A single tryptophan sits in a strand of this bacterial ferredoxin, offering a broad aromatic face on a protein rich in acidic residues. The binder is an antibody Fv. Every structure and outcome here is a prediction, with no binding measurements behind it.

Target sequence: MAYKIWVDREACIGAGTCVDIAPNVFALDDEDICVVLDPTGDSDQDILVASQDCPMQCIYLFNPNTDEQVYP

Starting Fv: VH: QVQLQQSGAELMNPGASVKISCKSTGYTSTLYYLEWVKQRPGHGLEWMGEILLASGNTNHNEKFKGKAIFTADASSNTAYMELSSLTSEDSAVYYCARSLSKKRSGLSYWGQGTLVTVSA VL: DVLMTQTPLSLPVSLGDQASISCRSSQTTQNLRGQNYLEWYLQKPGQSPKLLIYKASNRASGVPDRVSGSGSGTDFTLKISRVEAEDLGVYYCFQNFFGKPTFGGGTKLEIK

Backbone model:
Amino acid sequence: MAYKIWVDREACIGAGTCVDIAPNVFALDDEDICVVLDPTGDSDQDILVASQDCPMQCIYLFNPNTDEQVYP
Amino acid sequence: QVQLQQSGAELMNPGASVKISCKSTGYTSTLYYLEWVKQRPGHGLEWMGEILLASGNTNHNEKFKGKAIFTADASSNTAYMELSSLTSEDSAVYYCARSLSKKRSGLSYWGQGTLVTVSA
Amino acid sequence: DVLMTQTPLSLPVSLGDQASISCRSSQTTQNLRGQNYLEWYLQKPGQSPKLLIYKASNRASGVPDRVSGSGSGTDFTLKISRVEAEDLGVYYCFQNFFGKPTFGGGTKLEIK
């Protein structure tokens, strides 16, 4: 089951690490901020690493069944 | 300047399906979320969900899973919402909306609304 | 699920009065950097909603300075210092943090 992903777009600085690690899940919009293309586009592990490597911790991951926050 | 143009009013029979559209003009990128909002007569605003135009990725208010299906045609910068198994509870004005900028997170642009009326 | 509670439901005023509308969220609207994802909208009869305030206290373009927002975390207030006819309608608060956007129930500002 794929994570539920929410990007705090105001906090995001456009570092591009999300796209580098999970390019089939994330893209950068016209303001260089992550958007979620497809939450199943890469492995759950890659999505977790993308979230962990975000310098601003702007990528939130939730259990899709319980809504419990997994990261950060 | 961004404008959102919605399809016209619909009069529907119970049990039918209806598909309404929201076309964005004045902005060429498809890397944005388009929000859907319901307003029943005499009721407040209710967020239904959203779609990223570029990929078709959707997020739903759990209340509307199974009722509303969001789709998009990125080439025409148009979002669609389909309502199924219509009942009188679905009679409402439906709005599409979007934000302008990451630094202004508010929904700055709204469509004119689409009235859906489900006959009794 | 997030519950957004607005009070009062109806606010009758005379033109020129100050108006104050309260919004309470069941969960924090504040991110790790102290920014509050709380918005206010005005909907006049027959019209689409219009953004007034974003991030709790920032006025959207074209909104007069007599309209102001304040608060943080879970408790927020919209104030209109001198009500004019153009301010009449239904006000909604809206939170957009944590991926569960939710409108408040609305407050109708009307002439008594």

H: and L: mark the heavy and light chains, and unprefixed residues belong to the target. Numbering runs sequentially along each chain, not by an antibody scheme.

At the start, the light chain covers that tryptophan, Trp6, along with Asp8, Glu10, Tyr60 and Phe62. The heavy chain meets Asp29 to Glu31 and the hydrophobic stretch of Val35, Val36 and Leu37. Each design is compared with the parent sequence, the best one so far.

## Aspartate in CDR-L3

With L:p.Asn96Asp, the modelled interaction gets stronger. Both side chains only graze Trp6, so direct contact does not explain the gain. Nearby, L:Phe98 picks up Trp6 and lets go of Gln69, while H:Arg104 reaches Glu10 and Ile33 and H:Ser29 loses its hydrogen bond to Asp30. The effect may be indirect, through the way the loop sits. The swap joins the parent sequence.

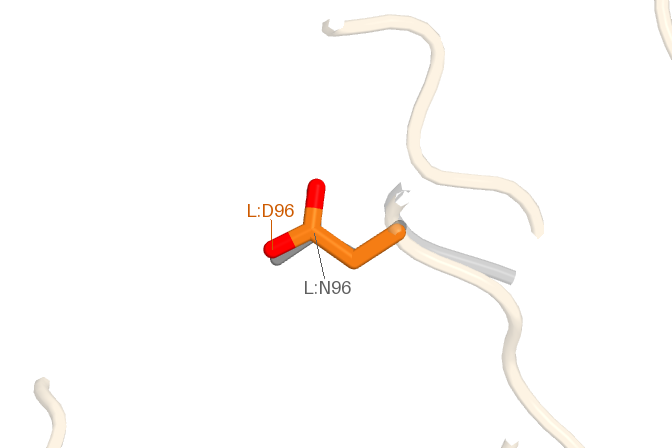
L:p.Asn96Asp has no target residue near enough to draw; close-ups show the old side chain in gray, the new in orange and target residues in blue. Dashes in these pictures mark polar contacts in a single prediction; only those that persist from model to model count as bonds in the text.

## Isoleucine beside the tryptophan

L:p.Phe97Ile is predicted to bind more tightly. Isoleucine packs against Trp6 just as phenylalanine did, and H:Arg104 gives up its recent contacts. A smaller aliphatic group may fit against the indole more comfortably than a second ring does. This swap is kept too.

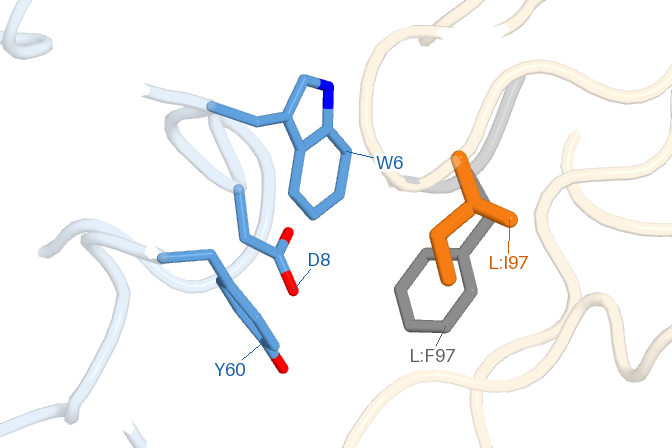
L:p.Phe97Ile with Trp6, Asp8 and Tyr60.

## Leucine in CDR-H2

Predicted affinity is far lower with H:p.Ser55Leu. The serine lay against Leu37 and hydrogen-bonded to its backbone. Leucine cannot make that bond and only brushes Val35. The pose shifts, separating H:Tyr33 from Val35 and Val36, and H:Leu52 from Leu37. Despite its hydrophobic surroundings, this spot seems to need a small polar group.

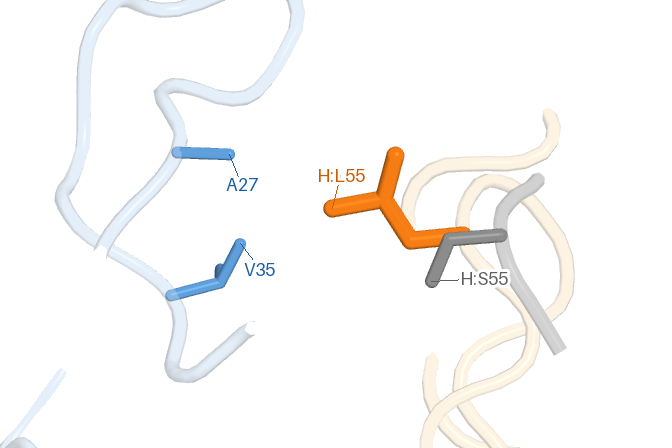
H:p.Ser55Leu with Ala27 and Val35, the old binder overlaid on the new pose.

## A charge at L:98

L:p.Phe98Asp comes out behind in the prediction. Phenylalanine rested on Trp6, Tyr60 and Phe62, whereas aspartate hardly reaches Trp6 and Phe62, and L:Ile97 loses Trp6 as well. A short, charged group is probably a poor substitute for a ring in this aromatic cluster. The parent sequence stands.

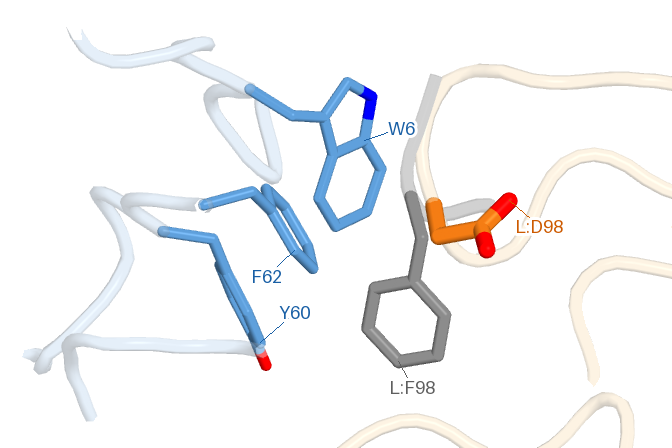
L:p.Phe98Asp with Trp6, Tyr60 and Phe62.

## Two swaps facing Val36

The pair H:p.Tyr33Val + H:p.Asn57Phe is predicted to bind more weakly. Both original side chains hydrogen-bonded to the backbone of Val36. Valine makes no lasting contact, and phenylalanine spreads over Val36, Leu37 and Pro39, while H:Leu52 slips off Val35. The added packing apparently cannot repay these losses, though this design alone cannot divide the blame.

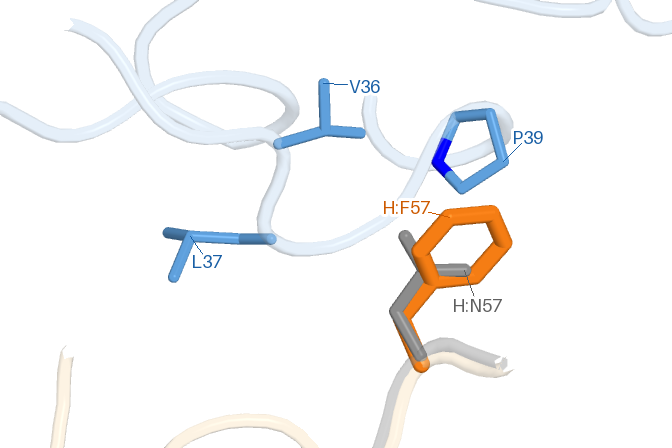
H:p.Asn57Phe with Val36, Leu37 and Pro39.

## An isomer at L:97

L:p.Ile97Leu leaves predicted affinity about the same. Leucine takes over the packing on Trp6, and L:Tyr37 adds a hydrogen bond to the Glu10 backbone. The position appears indifferent to where its aliphatic side chain branches. Isoleucine stays.

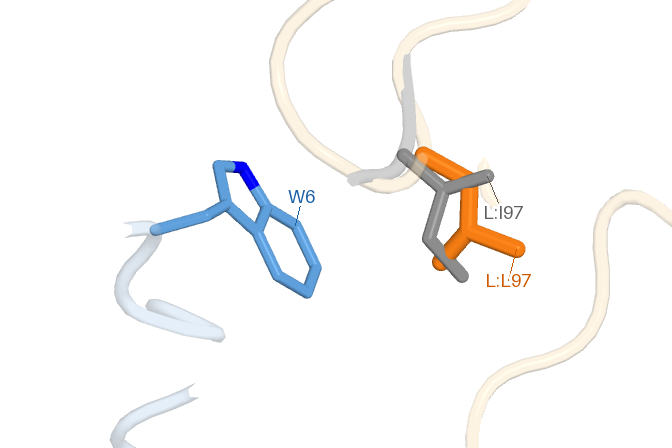
L:p.Ile97Leu with Trp6.

## Lysine in CDR-H3

H:p.Ser105Lys + L:p.Ile97Leu is predicted to be tolerated, with no gain. The backbone hydrogen bond from H:Ser105 to Glu10 disappears and lysine finds no stable partner, while L:Leu97 again sits on Trp6. Even on an acidic target, a positive charge seems to offer little without a carboxylate to pair with. Neither swap is retained.

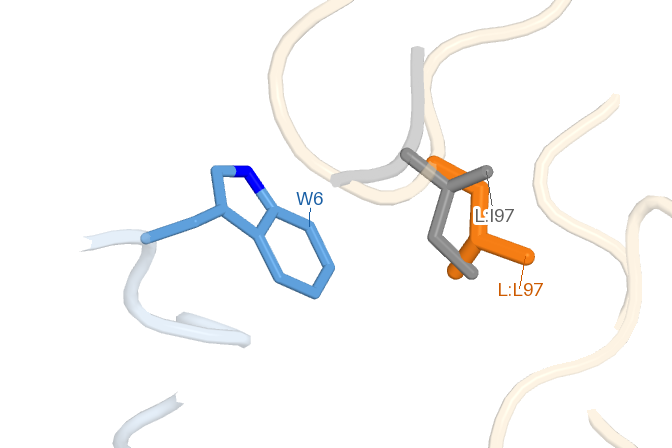
L:p.Ile97Leu, from the two-swap design, with Trp6.

## A conservative swap in each chain

The modelled interaction gets weaker with H:p.Leu52Ile + L:p.Asn31Gln. Isoleucine keeps Val35 but loses Leu37, and the neighbouring H:Asn57 drops its bond to the Val36 backbone. Glutamine, one carbon longer than asparagine, no longer hydrogen-bonds to Asp8. Either swap could be responsible, since each keeps the chemistry but alters the geometry.

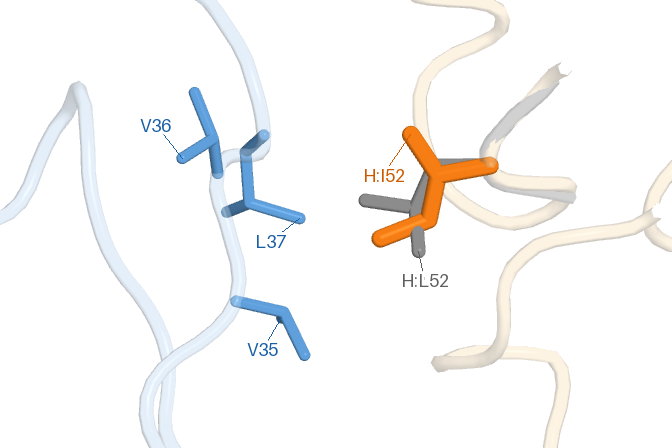
H:p.Leu52Ile with Val35, Val36 and Leu37.

## Serine opposite Asp29

H:p.Leu31Ser is predicted to be damaging. Locally it looks attractive, because serine keeps leucine's contact with Asp29 and adds a hydrogen bond. But the binder moves: H:Tyr33 leaves Val35 and Val36 for Arg9, and H:Leu52 loses Leu37. Leucine's bulk may help hold the heavy chain in register, which one new polar bond does not replace.

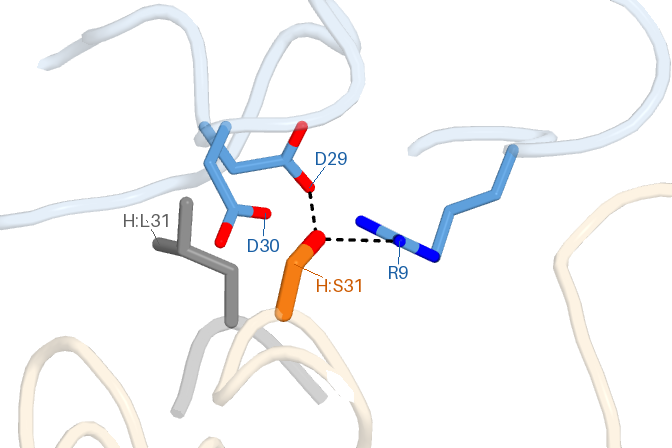
H:p.Leu31Ser with Arg9, Asp29 and Asp30, the old binder overlaid on the new pose.

## Valine at H:33 alone

On its own, H:p.Tyr33Val makes little difference to the prediction. Tyrosine's packing on Val35 and its bond to the Val36 backbone both vanish, while H:Ser105 gains a hydrogen bond to Glu10. The earlier paired loss therefore points to H:p.Asn57Phe, either by itself or because removing both bonds to Val36 is too much. The parent sequence keeps its tyrosine.

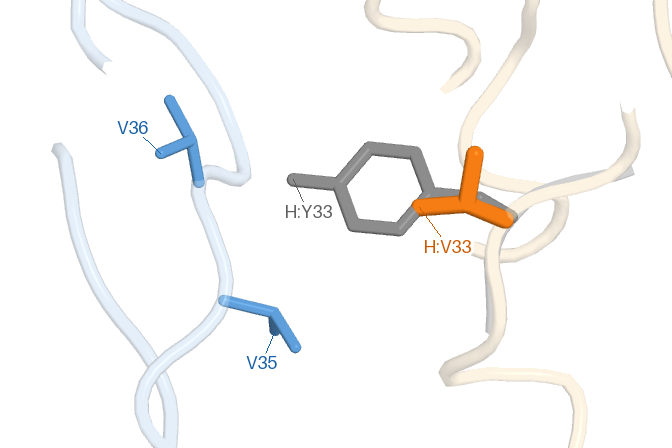
H:p.Tyr33Val with Val35 and Val36.

## Asparagine at H:52

H:p.Leu52Asn falls far behind in the prediction. Leucine spanned Val35 and Leu37, but the similarly sized, polar asparagine scarcely meets Val35. In the shifted pose, H:Leu31 loses Asp29 and H:Tyr33 again trades Val35 and Val36 for Arg9. Leucine probably acts as a hydrophobic anchor, and the isoleucine design hints that its shape matters too.

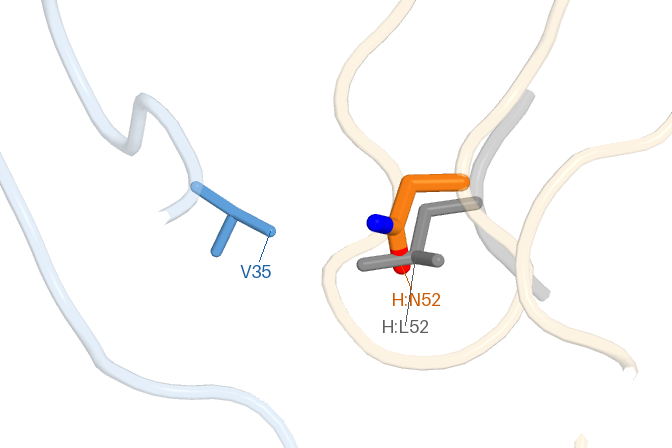
H:p.Leu52Asn with Val35, the old binder overlaid on the new pose.

## A ring in CDR-L1

Predicted affinity holds level with L:p.Leu32Phe. Leucine touched Tyr60 and Pro72. Phenylalanine keeps Tyr60, exchanges Pro72 for Gln57 and gains a backbone hydrogen bond to Tyr60. There is evidently room for a ring but no clear reward, and the swap is not adopted.

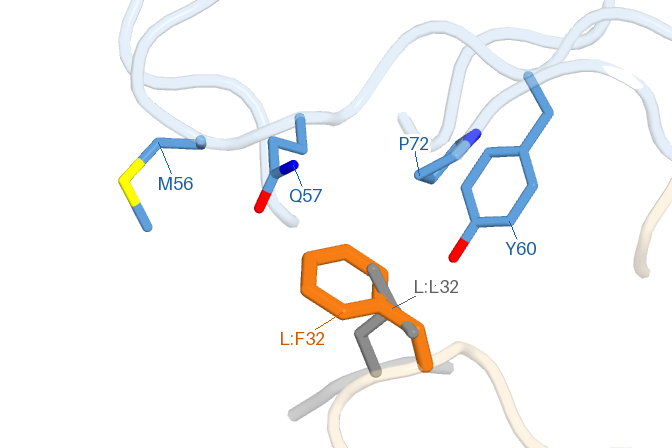
L:p.Leu32Phe with Met56, Gln57, Tyr60 and Pro72.

## Methionine at L:33

L:p.Arg33Met is predicted to be neutral. Arginine lay against Ala11 and Met56 and hydrogen-bonded to the Met56 backbone. Methionine keeps only Ala11, which suggests that neither the charge nor that bond contributes much.

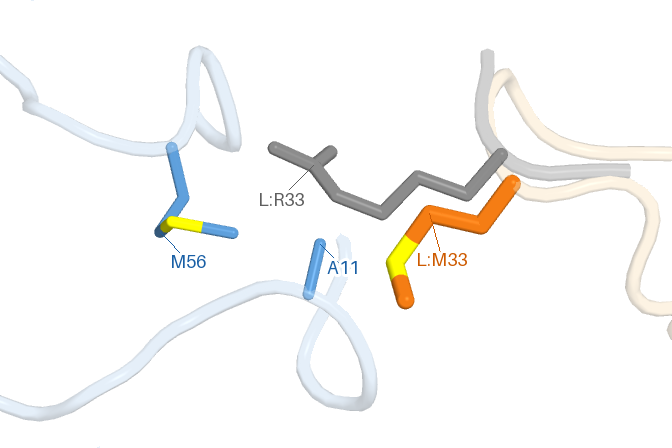
L:p.Arg33Met with Ala11 and Met56.

## Lysine at L:33

The modelled interaction is also essentially unchanged by L:p.Arg33Lys. Lysine preserves the charge but loses the hydrogen bond and only skims Ala11 and Met56. With three long side chains faring alike, the position looks permissive. Arginine remains.

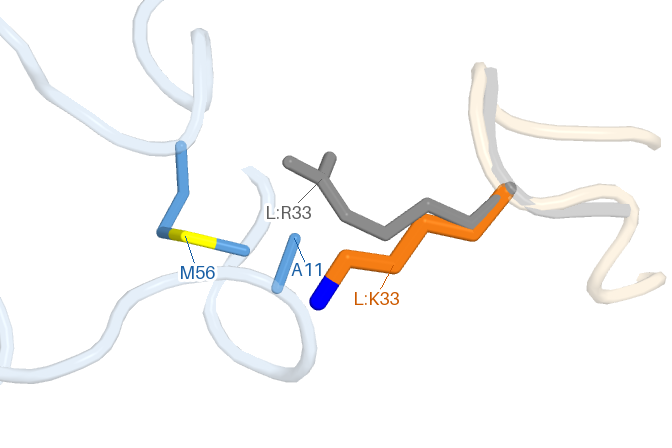
L:p.Arg33Lys with Ala11 and Met56.

## Leucine and proline in separate loops

H:p.Ser99Leu + L:p.Leu32Pro comes out ahead in the prediction. Neither residue at H:99 makes a lasting target contact, and proline replaces packing on Tyr60 and Pro72 with glancing contact at Asp8 and Tyr60.

The gains lie elsewhere. L:Asn31 packs against Asp8, L:Tyr37 hydrogen-bonds to the Arg9 backbone, and the backbone of H:Arg104 bonds to Glu31. Proline might stiffen CDR-L1 and leucine might support CDR-H3, but neither was tried alone, so the credit is shared. Both enter the parent sequence.

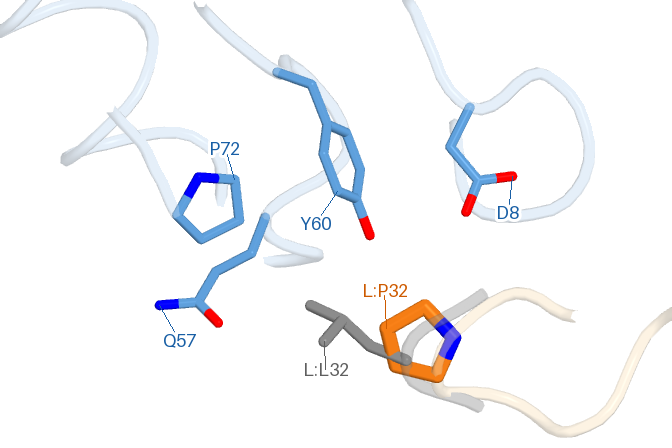
L:p.Leu32Pro with Asp8, Gln57, Tyr60 and Pro72.

## Opposite charges in CDR-H3

H:p.Leu100Arg + H:p.Ser108Asp is predicted to bind about as tightly as the parent sequence. Neither original residue held the target. Arginine now just reaches Arg9 and Glu31, while aspartate stays clear. H:Ser101 gains hydrogen bonds to Asp29 and Glu31 as H:Arg104 loses its own, so the loop seems to exchange contacts of similar worth. The pair is not kept.

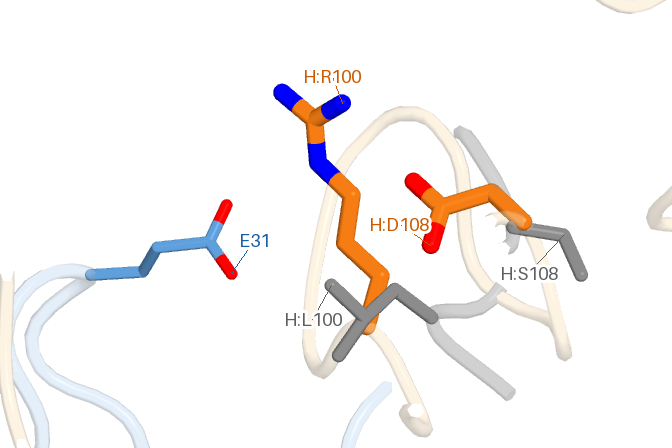
H:p.Leu100Arg + H:p.Ser108Asp with Glu31.

## Arginine at H:100 alone

By itself, H:p.Leu100Arg is likewise predicted to be tolerated. Arginine packs against Arg9, which leucine did not reach, though that partner carries the same charge. H:Lys102 and H:Lys103 gain contacts around Glu31, Arg9 and Glu10, while H:Arg104, L:Asn31 and L:Arg33 each lose one. These changes appear to cancel, and the parent sequence is unchanged.

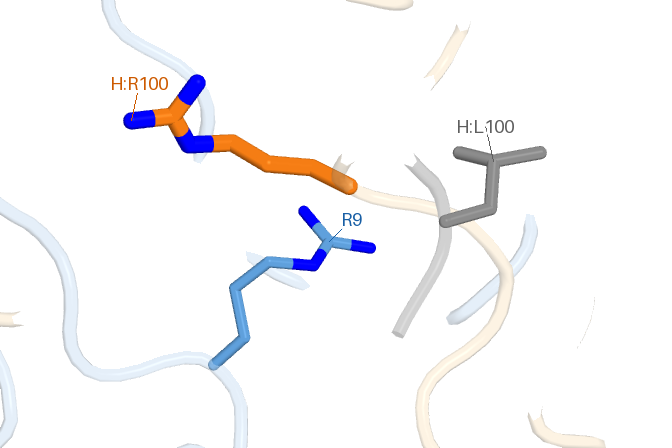
H:p.Leu100Arg with Arg9.

## What the predictions favor

The best design overall carries L:p.Asn96Asp + L:p.Phe97Ile + H:p.Ser99Leu + L:p.Leu32Pro. Its predicted affinity is far higher than that of the starting Fv, and its interface is modelled with confidence.

Final Fv: VH: QVQLQQSGAELMNPGASVKISCKSTGYTSTLYYLEWVKQRPGHGLEWMGEILLASGNTNHNEKFKGKAIFTADASSNTAYMELSSLTSEDSAVYYCARLLSKKRSGLSYWGQGTLVTVSA VL: DVLMTQTPLSLPVSLGDQASISCRSSQTTQNPRGQNYLEWYLQKPGQSPKLLIYKASNRASGVPDRVSGSGSGTDFTLKISRVEAEDLGVYYCFQDIFGKPTFGGGTKLEIK

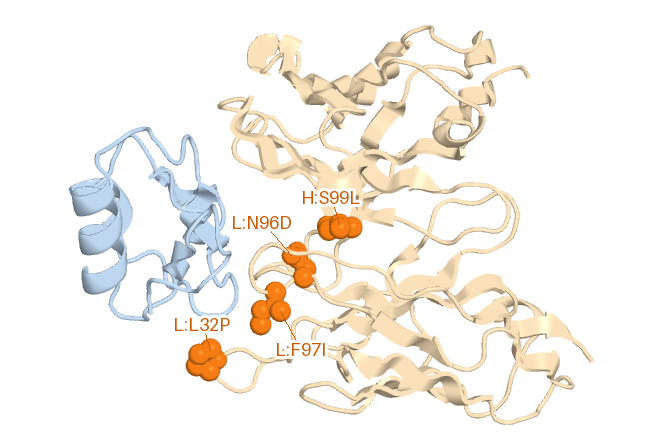
The final complex, with the target in pale blue, the binder in pale orange and side chains that differ from the start as orange spheres.

On the light chain, the predictions favor isoleucine or leucine at L:97 against Trp6, and phenylalanine at L:98 across Trp6, Tyr60 and Phe62. L:Asn31 and L:Tyr37 hydrogen-bond to Asp8, while L:Lys55 and L:Lys100 form salt bridges with Glu10 and Asp67, although none of these four was varied alone. Aspartate at L:96 and the pairing of L:Pro32 with H:Leu99 are favored too, probably for indirect reasons.

On the heavy chain, the models prefer leucine at H:52 across Val35 and Leu37, flanked by small polar groups that bond to the target's backbone: serine at H:55 and, less certainly, asparagine at H:57. Leucine is also preferred at H:31, opposite Asp29. There is more freedom at H:33, L:33 and H:100, and extra positive charge in CDR-H3 brings no predicted benefit.

The changes to avoid are those that put polar residues in place of H:Leu31, H:Leu52 or L:Phe98, or that give up the backbone hydrogen bonds of CDR-H2 for hydrophobic bulk.